# A nanobody against a PRC-barrel protein, swap by swap

The target is a PRC-barrel domain-containing protein from Xanthomonadales, and the sequence here may be just one domain of it.

Target: MSLTEQLDLKDGETLRVDSSRQTGPLANIDITNYSVLDARGDVVGKVEYTEDMAIKGFKVTHKAVRTDLEGKTVLQKFW

Its binding site spans several strands, their adjoining loops and a helical stretch near the N-terminus, mixing charged, polar and hydrophobic side chains. The binder is a 121-residue nanobody, which can reach this surface with its three CDR loops and its framework.

Starting binder: QVQLVESGGGLVQAGGSLRLSCAASGFTSSIYRMRWYRQAPGKEREWVAAIYTVNGNTYYADSVKGRFTISRDNAKNTVYLQMNSLKPEDTAVYYCNVKLLDILSSSSYYWGQGTQVTVSA

Predicted structure:
């Protein structure tokens, strides 16, 4: 299941990559920060997306935290 | 569909050099991280190097710093790994990996088939 499917994006909302970093002892954790843009291109929220790739088997687990512009968490998903 | 094809592997004597290529196709994103991993017989696959396409920043595992250089051909979705001062412990299958950041499919990681590098003493 994709990040887009896990987020409750409204029609016309898109994600813009703001930053990305890798961490973990084998560079196996990717953290990407997105802005949520409305149909007009204005920022309406943020998403921190964490992907943790297992060293064995390469299975990836996911965490997404969406916040509003005041920094309140409006959605948190793991899969 | 995303495809990654590695090339440039071979047999080389210790102290020698090889240049690996990873040709990527099947996506239109310009925001991604490309990586090299390697796996020696009987060992876990380990990360080697990465490049982030937005700013061109490069990252290396400690075991290869100063010897390996990752670079990118912006005109083609192709990434290179220049391997200098090769040691027998660099012997492995080298895999290319892509992490797409702005195309949010059900899988965000893609792997190539690997290319063998063998470093003789």
């Amino acid at each position: 299941m994709s990040l887009t499917e896990q987020l409750d994006l409204k029609d016309g909302e898109t994600l813009r990559v703001d930053s990305s970093r890798q961490t973990g002892p084998l560079a196996n954790i990717d953290i990407t920060n997105y802005s949520v843009l409305d149909a007009r291109g204005d920022v309406v929220g943020k998403v921190e997306y964490t992907e943790d790739m297992a060293i064995k088997g390469f299975k990836v687990t996911h965490k997404a935290v969406r916040t509003d512009l005041e920094g309140k968490t409006v959605l948190q998903k793991f899969w | 569909q995303v495809q990654l094809v590695e090339s440039g592997g071979g047999l080389v004597q210790a102290g020698g050099s090889l240049r690996l290529s990873c040709a990527a196709s099947g996506f239109t994103s310009s925001i991604y991280r490309m990586r090299w991993y390697r796996q020696a017989p009987g060992k876990e696959r380990e990360w080697v190097a990465a490049i982030y396409t937005v700013n061109g920043n490069t990252y290396y595992a400690d075991s290869v710093k100063g010897r390996f250089t990752i670079s990118r051909d912006n005109a083609k979705n192709t990434v290179y790994l220049q391997m200098n001062s090769l040691k027998p412990e660099d012997t492995a299958v080298y895999y290319c990996n892509v992490k797409l950041l702005d195309i949010l499919s059900s899988s965000s990681y893609y792997w190539g088939q690997g290319t063998q590098v063998t470093v003789s003493a």

Numbering is sequential along each chain, without an antibody scheme, and residues are the binder's unless marked as the target's. All structures and binding changes here are computed, and none has been checked by measurement. Each design is built from and compared with the working design, meaning the best so far.

## L104->F

Versus the starting binder, L104->F is predicted to bind better, and it becomes the working design. In CDR3, the leucine rests against target L15, whereas the phenylalanine lies against target T4. Elsewhere, new contacts include a salt bridge from E44 to target K56, while L101 loses its backbone hydrogen bond to target Y34. The gain may therefore reflect wider adjustments as well as the ring itself.

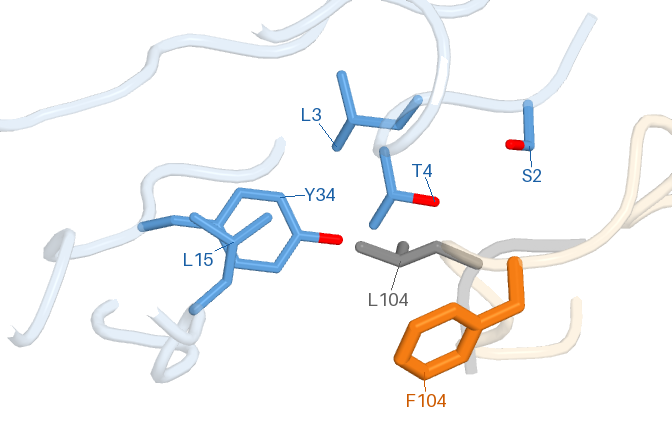
L104->F near target L3, T4, L15 and Y34, with the old side chain gray, the new one orange and target residues blue. In every panel, a dashed line is a polar contact in that particular model; only those that persist from model to model count as bonds in the text.

## V54->L

Relative to the working design, V54->L seems to favor complex formation in the model, so it is carried forward. Neither side chain at this CDR2 position keeps a lasting hold on the target, and the contacts do not explain the gain.

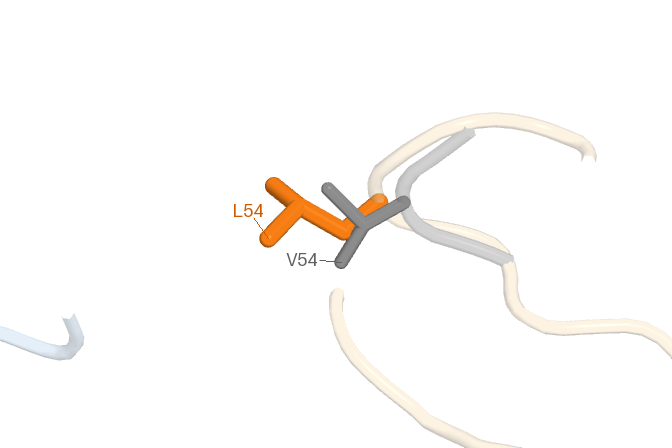
V54->L, with no target residue close enough to draw.

## Y52->F

The Y52->F variant is expected to bind about as strongly as the working design, and tyrosine stays. Either ring sits against target S20, which suggests that this CDR2 hydroxyl adds little in the current pose.

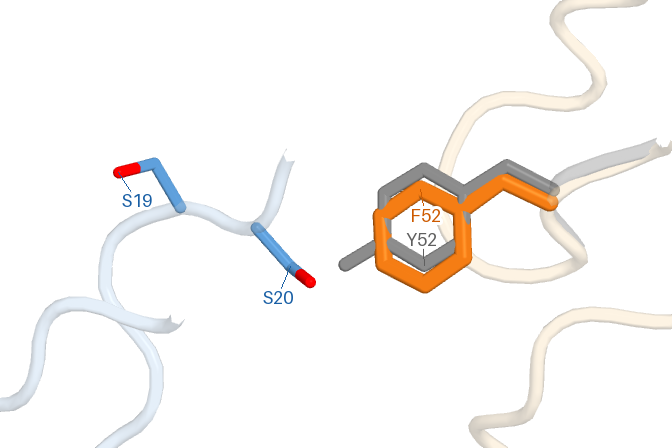
Y52->F beside target S19 and S20.

## A50->L, Y52->S, L101->M and Y109->K

Together, A50->L, Y52->S, L101->M and Y109->K make the predicted interaction far weaker and are dropped. The model cannot place this binder reliably. In the working design, A50 and L101 only graze the target and Y52 meets target S20, while Y109 in CDR3 hydrogen-bonds to target D30 and lies across target D30, E51, M53 and V60. Losing that ring is a plausible cause, but this design does not isolate it.

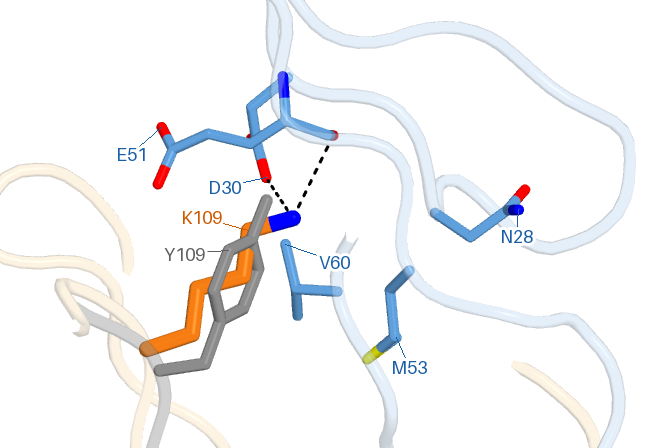
Y109->K among target N28, D30, E51, M53 and V60.

## S106->F

Following S106->F, the modelled complex shows impaired binding, so serine stays. The CDR3 serine touches target M1, and phenylalanine extends that contact to target E5. A hydrophobic ring may be a poor neighbor for this carboxylate.

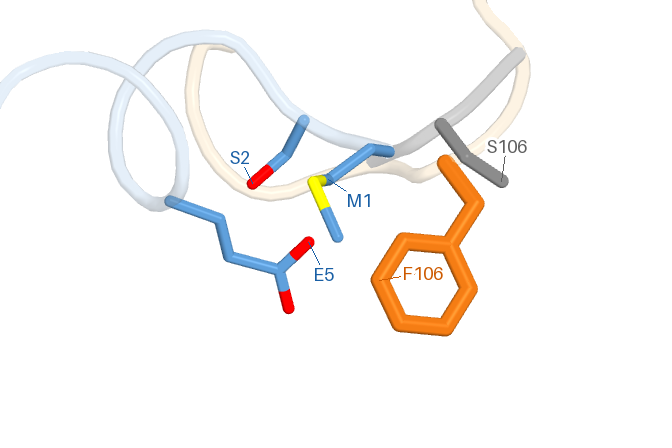
S106->F near target M1, S2 and E5.

## R35->L, K99->R, I103->V and S106->T

The combination of R35->L, K99->R, I103->V and S106->T is predicted to bind far worse and is set aside. R35 in CDR1 forms a hydrogen bond with target Q22 and a salt bridge with target D30, and leucine can make neither. The CDR3 swaps largely preserve their contacts: R99 still pairs with target E51, V103 holds the patch around target L3, and T106 touches target M1. That makes R35->L the likeliest suspect, though it is not tested alone.

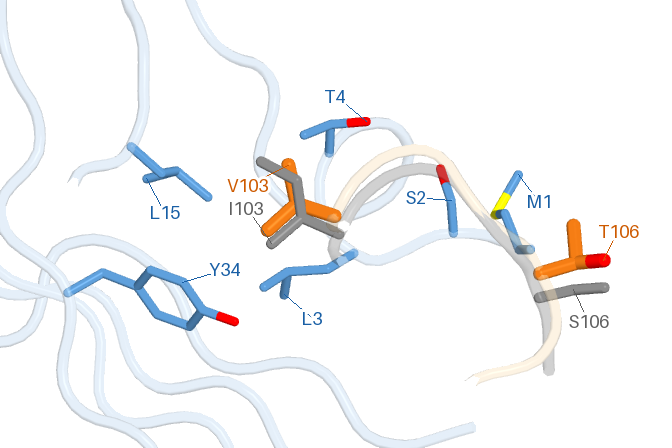
I103->V and S106->T near target M1, S2, L3, T4, L15 and Y34.

## R35->K

On its own, R35->K seems to disfavor the modelled complex and is not kept. Lysine preserves the salt bridge with target D30, but its hydrogen bond goes to the backbone of target A27 instead of to target Q22. R33 also loses its bond to the backbone of target S20. In this pose, charge alone apparently cannot replace arginine's longer reach and branched hydrogen-bonding tip.

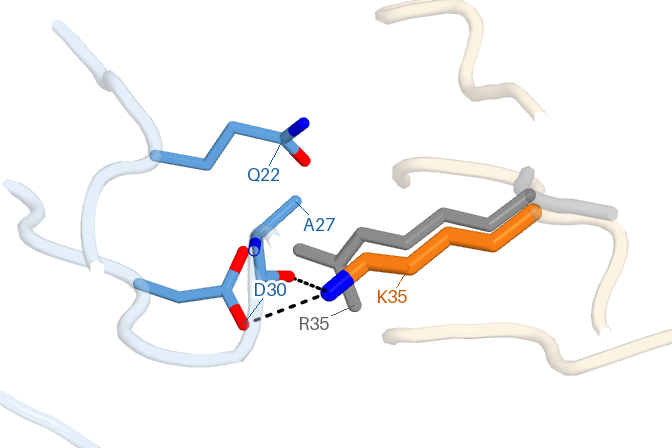
R35->K near target Q22, A27 and D30.

## S105->L

The S105->L variant is computed to bind about as strongly as the working design, which stays as it is. Both CDR3 side chains merely brush target S2, so the added hydrophobic bulk probably has little to bury against.

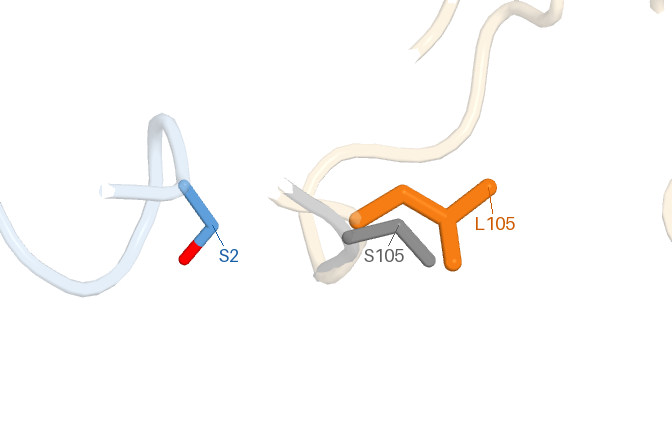
S105->L beside target S2.

## Y109->G

Y109->G makes the predicted interaction far weaker and is discarded. No trustworthy placement of the binder emerges. Glycine removes both the hydroxyl that bonds to target D30 and the ring covering target E51, M53 and V60, and it may also loosen the loop. This single swap supports reading Y109 as an anchor.

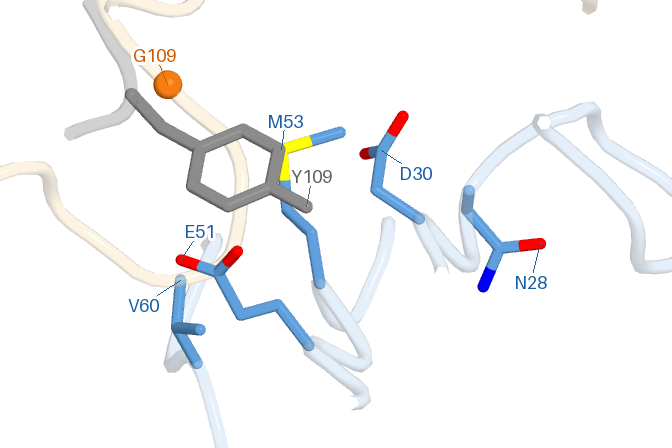
Y109->G laid onto the earlier pose, near target N28, D30, E51, M53 and V60.

## N57->R, I103->V, F104->L and S106->D

Following N57->R, I103->V, F104->L and S106->D, predicted binding is impaired, and the set is dropped. Position 57 in CDR2 stays clear of the target. V103 gives up isoleucine's backbone bonding to target T4 and its contacts with target L3, L15 and Y34, while L104 moves onto the last two. D106 bonds to the backbone of target M1 and S2 but brings a negative charge near target E5. Either the changed grip or the repulsion could contribute.

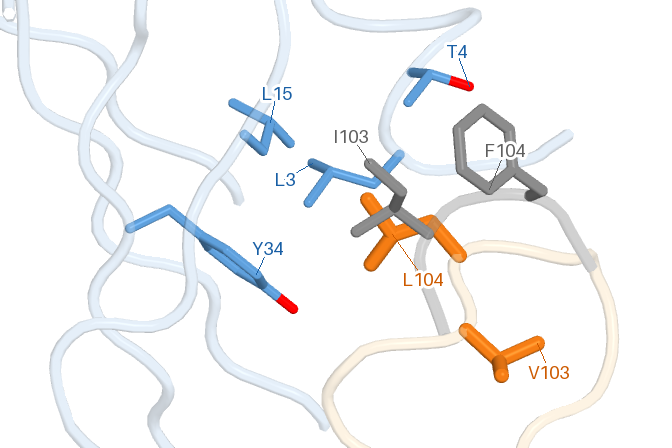
I103->V and F104->L near target L3, T4, L15 and Y34, with the old binder laid onto the new pose.

## R35->K, N55->D, F104->P and S105->Q

With R35->K, N55->D, F104->P and S105->Q, the binder is predicted to bind better, and this becomes the working design. The pose shifts. Where phenylalanine reached only target T4, P104 nestles against target L3, T4, L15 and Y34, a patch suited to a compact nonpolar ring. Q105 leans on target T4 and bonds through its backbone to target S2, while D55 in CDR2 just skims target S20.

K35 now keeps both target Q22 and D30, unlike when it came alone. R33 leaves target S20 to Q22 and forms salt bridges with both target D30 and E51. No single swap can take the credit.

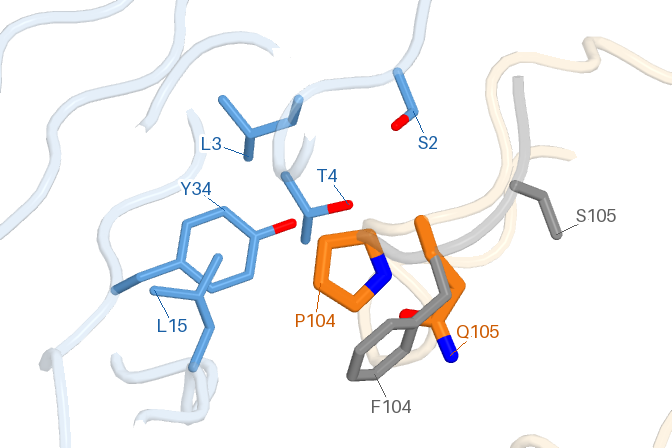
F104->P and S105->Q near target S2, L3, T4, L15 and Y34, with the old binder laid onto the new pose.

## Y52->F in the shifted pose

This time, Y52->F seems to strongly disfavor the modelled complex, and tyrosine stays. The variant cannot be positioned with confidence. Since the shift, Y52 lies along target S20, R21 and Q22 and hydrogen-bonds to target D30. The hydroxyl that once looked dispensable now has a partner, which likely explains why the same swap fares so differently.

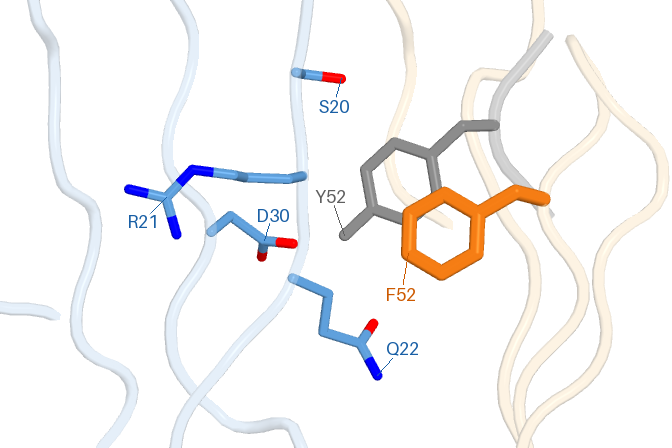
Y52->F near target S20, R21, Q22 and D30.

## P104->D

The P104->D variant is expected to bind far less strongly than the working design and is dropped. Aspartate hydrogen-bonds to target T4 but abandons proline's fit against target L3, L15 and Y34, and the backbone bonds from L101 and Q105 disappear. A carboxylate probably suits this hydrophobic patch poorly, and the loop also loses proline's stiffness.

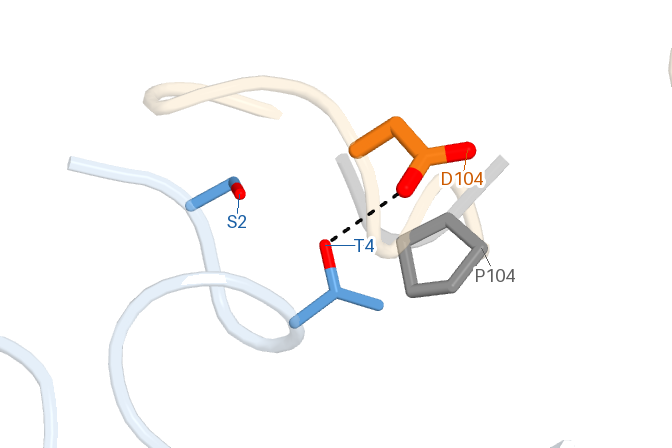
P104->D near target S2 and T4, with the old binder laid onto the new pose.

## Y52->R

Y52->R makes the computed interaction far weaker, so it is not kept. The model finds no dependable arrangement. Arginine could in principle pair with target D30, but R33 and K35 already do. With the phenylalanine result, this suggests that the shifted pose needs both tyrosine's ring and its hydroxyl.

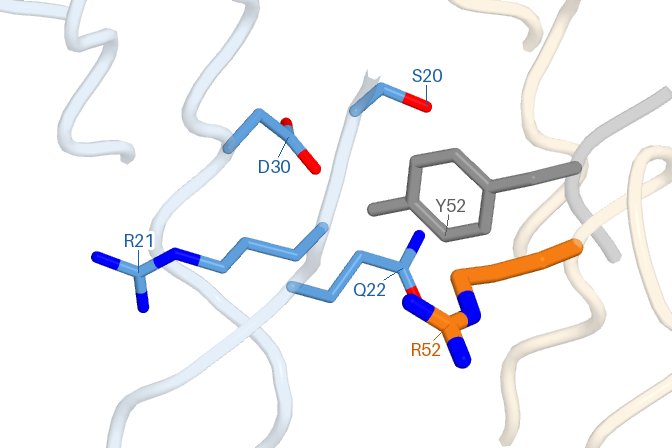
Y52->R near target S20, R21, Q22 and D30.

## I31->L

Following I31->L, the complex shows impaired binding in the model, and isoleucine stays. Both CDR1 side chains touch target V17, but with leucine, R33 loses its salt bridge to target E51 and Y109 trades target H62 for M53. The different branching may nudge the interface out of its favored fit.

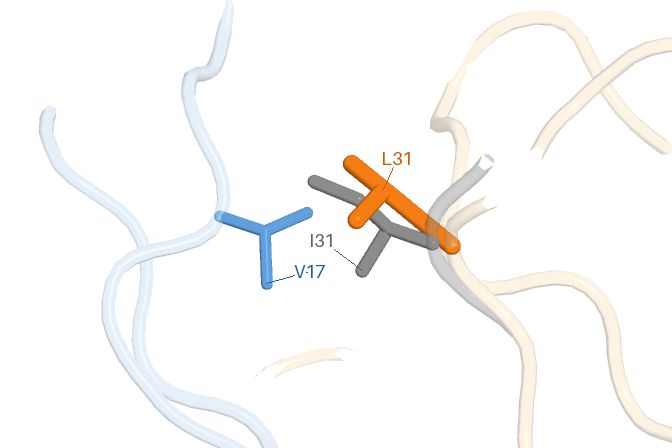
I31->L beside target V17.

## R33->K, L54->Y, Y59->R and S106->T

Together, R33->K, L54->Y, Y59->R and S106->T are predicted to bind far worse and are discarded. The binder's placement becomes uncertain. The swaps replace the arginine spanning target D30 and E51, the leucine now touching target S19, a CDR2 tyrosine against target Q22, and a serine that grazes target S2. Lysine may struggle to span both acids, but the effects cannot be separated.

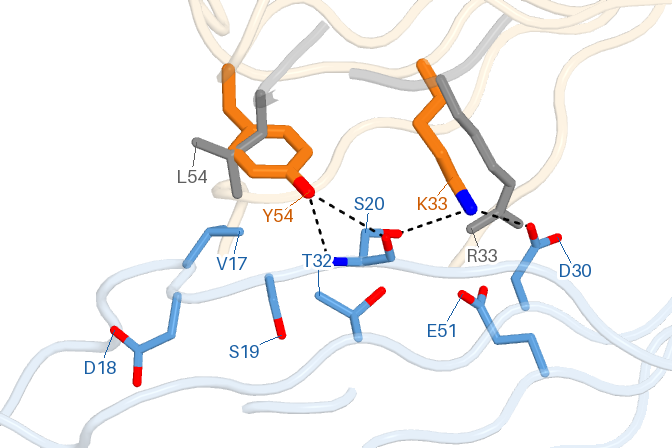
R33->K and L54->Y near target V17 to S20, D30, T32 and E51.

## K99->T

K99->T seems to strongly disfavor complex formation in the prediction, so lysine stays. No convincing bound structure results. K99 forms a salt bridge with target E51, and short, neutral threonine offers neither the charge nor the reach, which probably accounts for the loss.

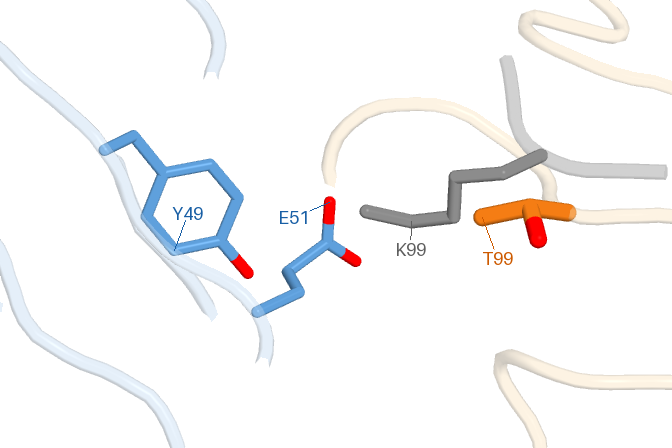
K99->T near target Y49 and E51.

## Q105->H

The Q105->H variant is predicted to bind far less strongly than the working design and is dropped. Histidine keeps neither of glutamine's contacts with target S2 and T4, and neighboring P104 comes away from target L3, T4 and L15. The stiffer ring may fit poorly here and displace the tip of CDR3.

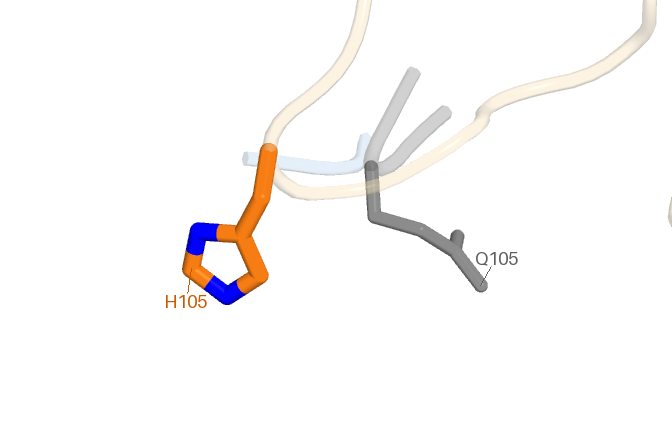
Q105->H, with the old binder laid onto the new pose and no target residue close enough to draw.

## S106->N

Relative to the working design, S106->N makes the predicted interaction stronger, and it is kept. Serine only skims target S2, asparagine makes no persistent contact, and Q105 loses its backbone bond to target S2. The contacts offer no explanation for the gain.

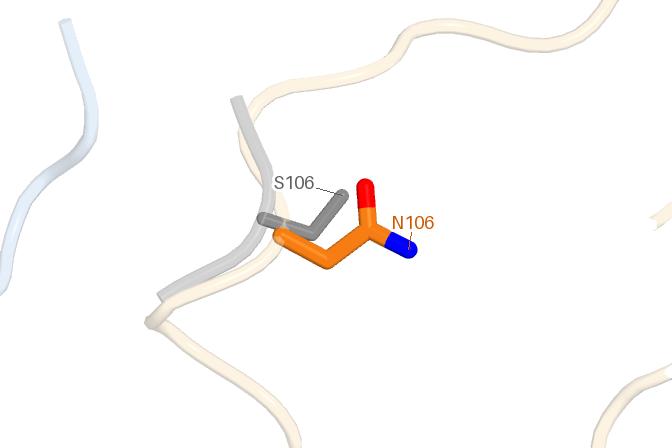
S106->N, with no target residue close enough to draw.

## What this target wants from a binder

The best design overall carries R35->K, V54->L, N55->D, L104->P, S105->Q and S106->N. It is predicted to bind far better than the starting binder, with a confidently modelled interface.

Final binder: QVQLVESGGGLVQAGGSLRLSCAASGFTSSIYRMKWYRQAPGKEREWVAAIYTLDGNTYYADSVKGRFTISRDNAKNTVYLQMNSLKPEDTAVYYCNVKLLDIPQNSSYYWGQGTQVTVSA

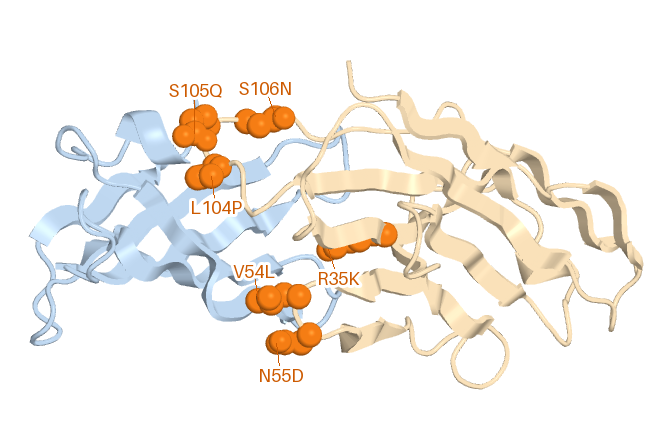
The final complex, with the target pale blue, the binder pale orange and side chains that differ from the start as orange spheres.

The predictions favor positive side chains facing target D30 and E51: R33 reaches both, K35 pairs with the first and K99 with the second. Lysine at 35 appears only in the favorable four-swap set with its shifted pose, and is a setback alone. Tyrosines flank these charges, with Y52 bonding to target D30 and Y109 now bonding to target E51 while covering target V60 and H62.

Around them, the model favors close nonpolar fits: I31 against target V17, and P104 against target L3, T4, L15 and Y34, supported by Q105. Leucine at 54 and asparagine at 106 help for unclear reasons. Framework residues Y37, R45, W47 and W111 meet target A27, M53 and F58, though no swap tests them.

The predictions argue against removing the charge at 99, losing either tyrosine, or placing an acid at 104, histidine at 105 or phenylalanine at 106. Even conservative swaps need judging in the current pose, since a hydroxyl that is spare in one arrangement can matter greatly in the next.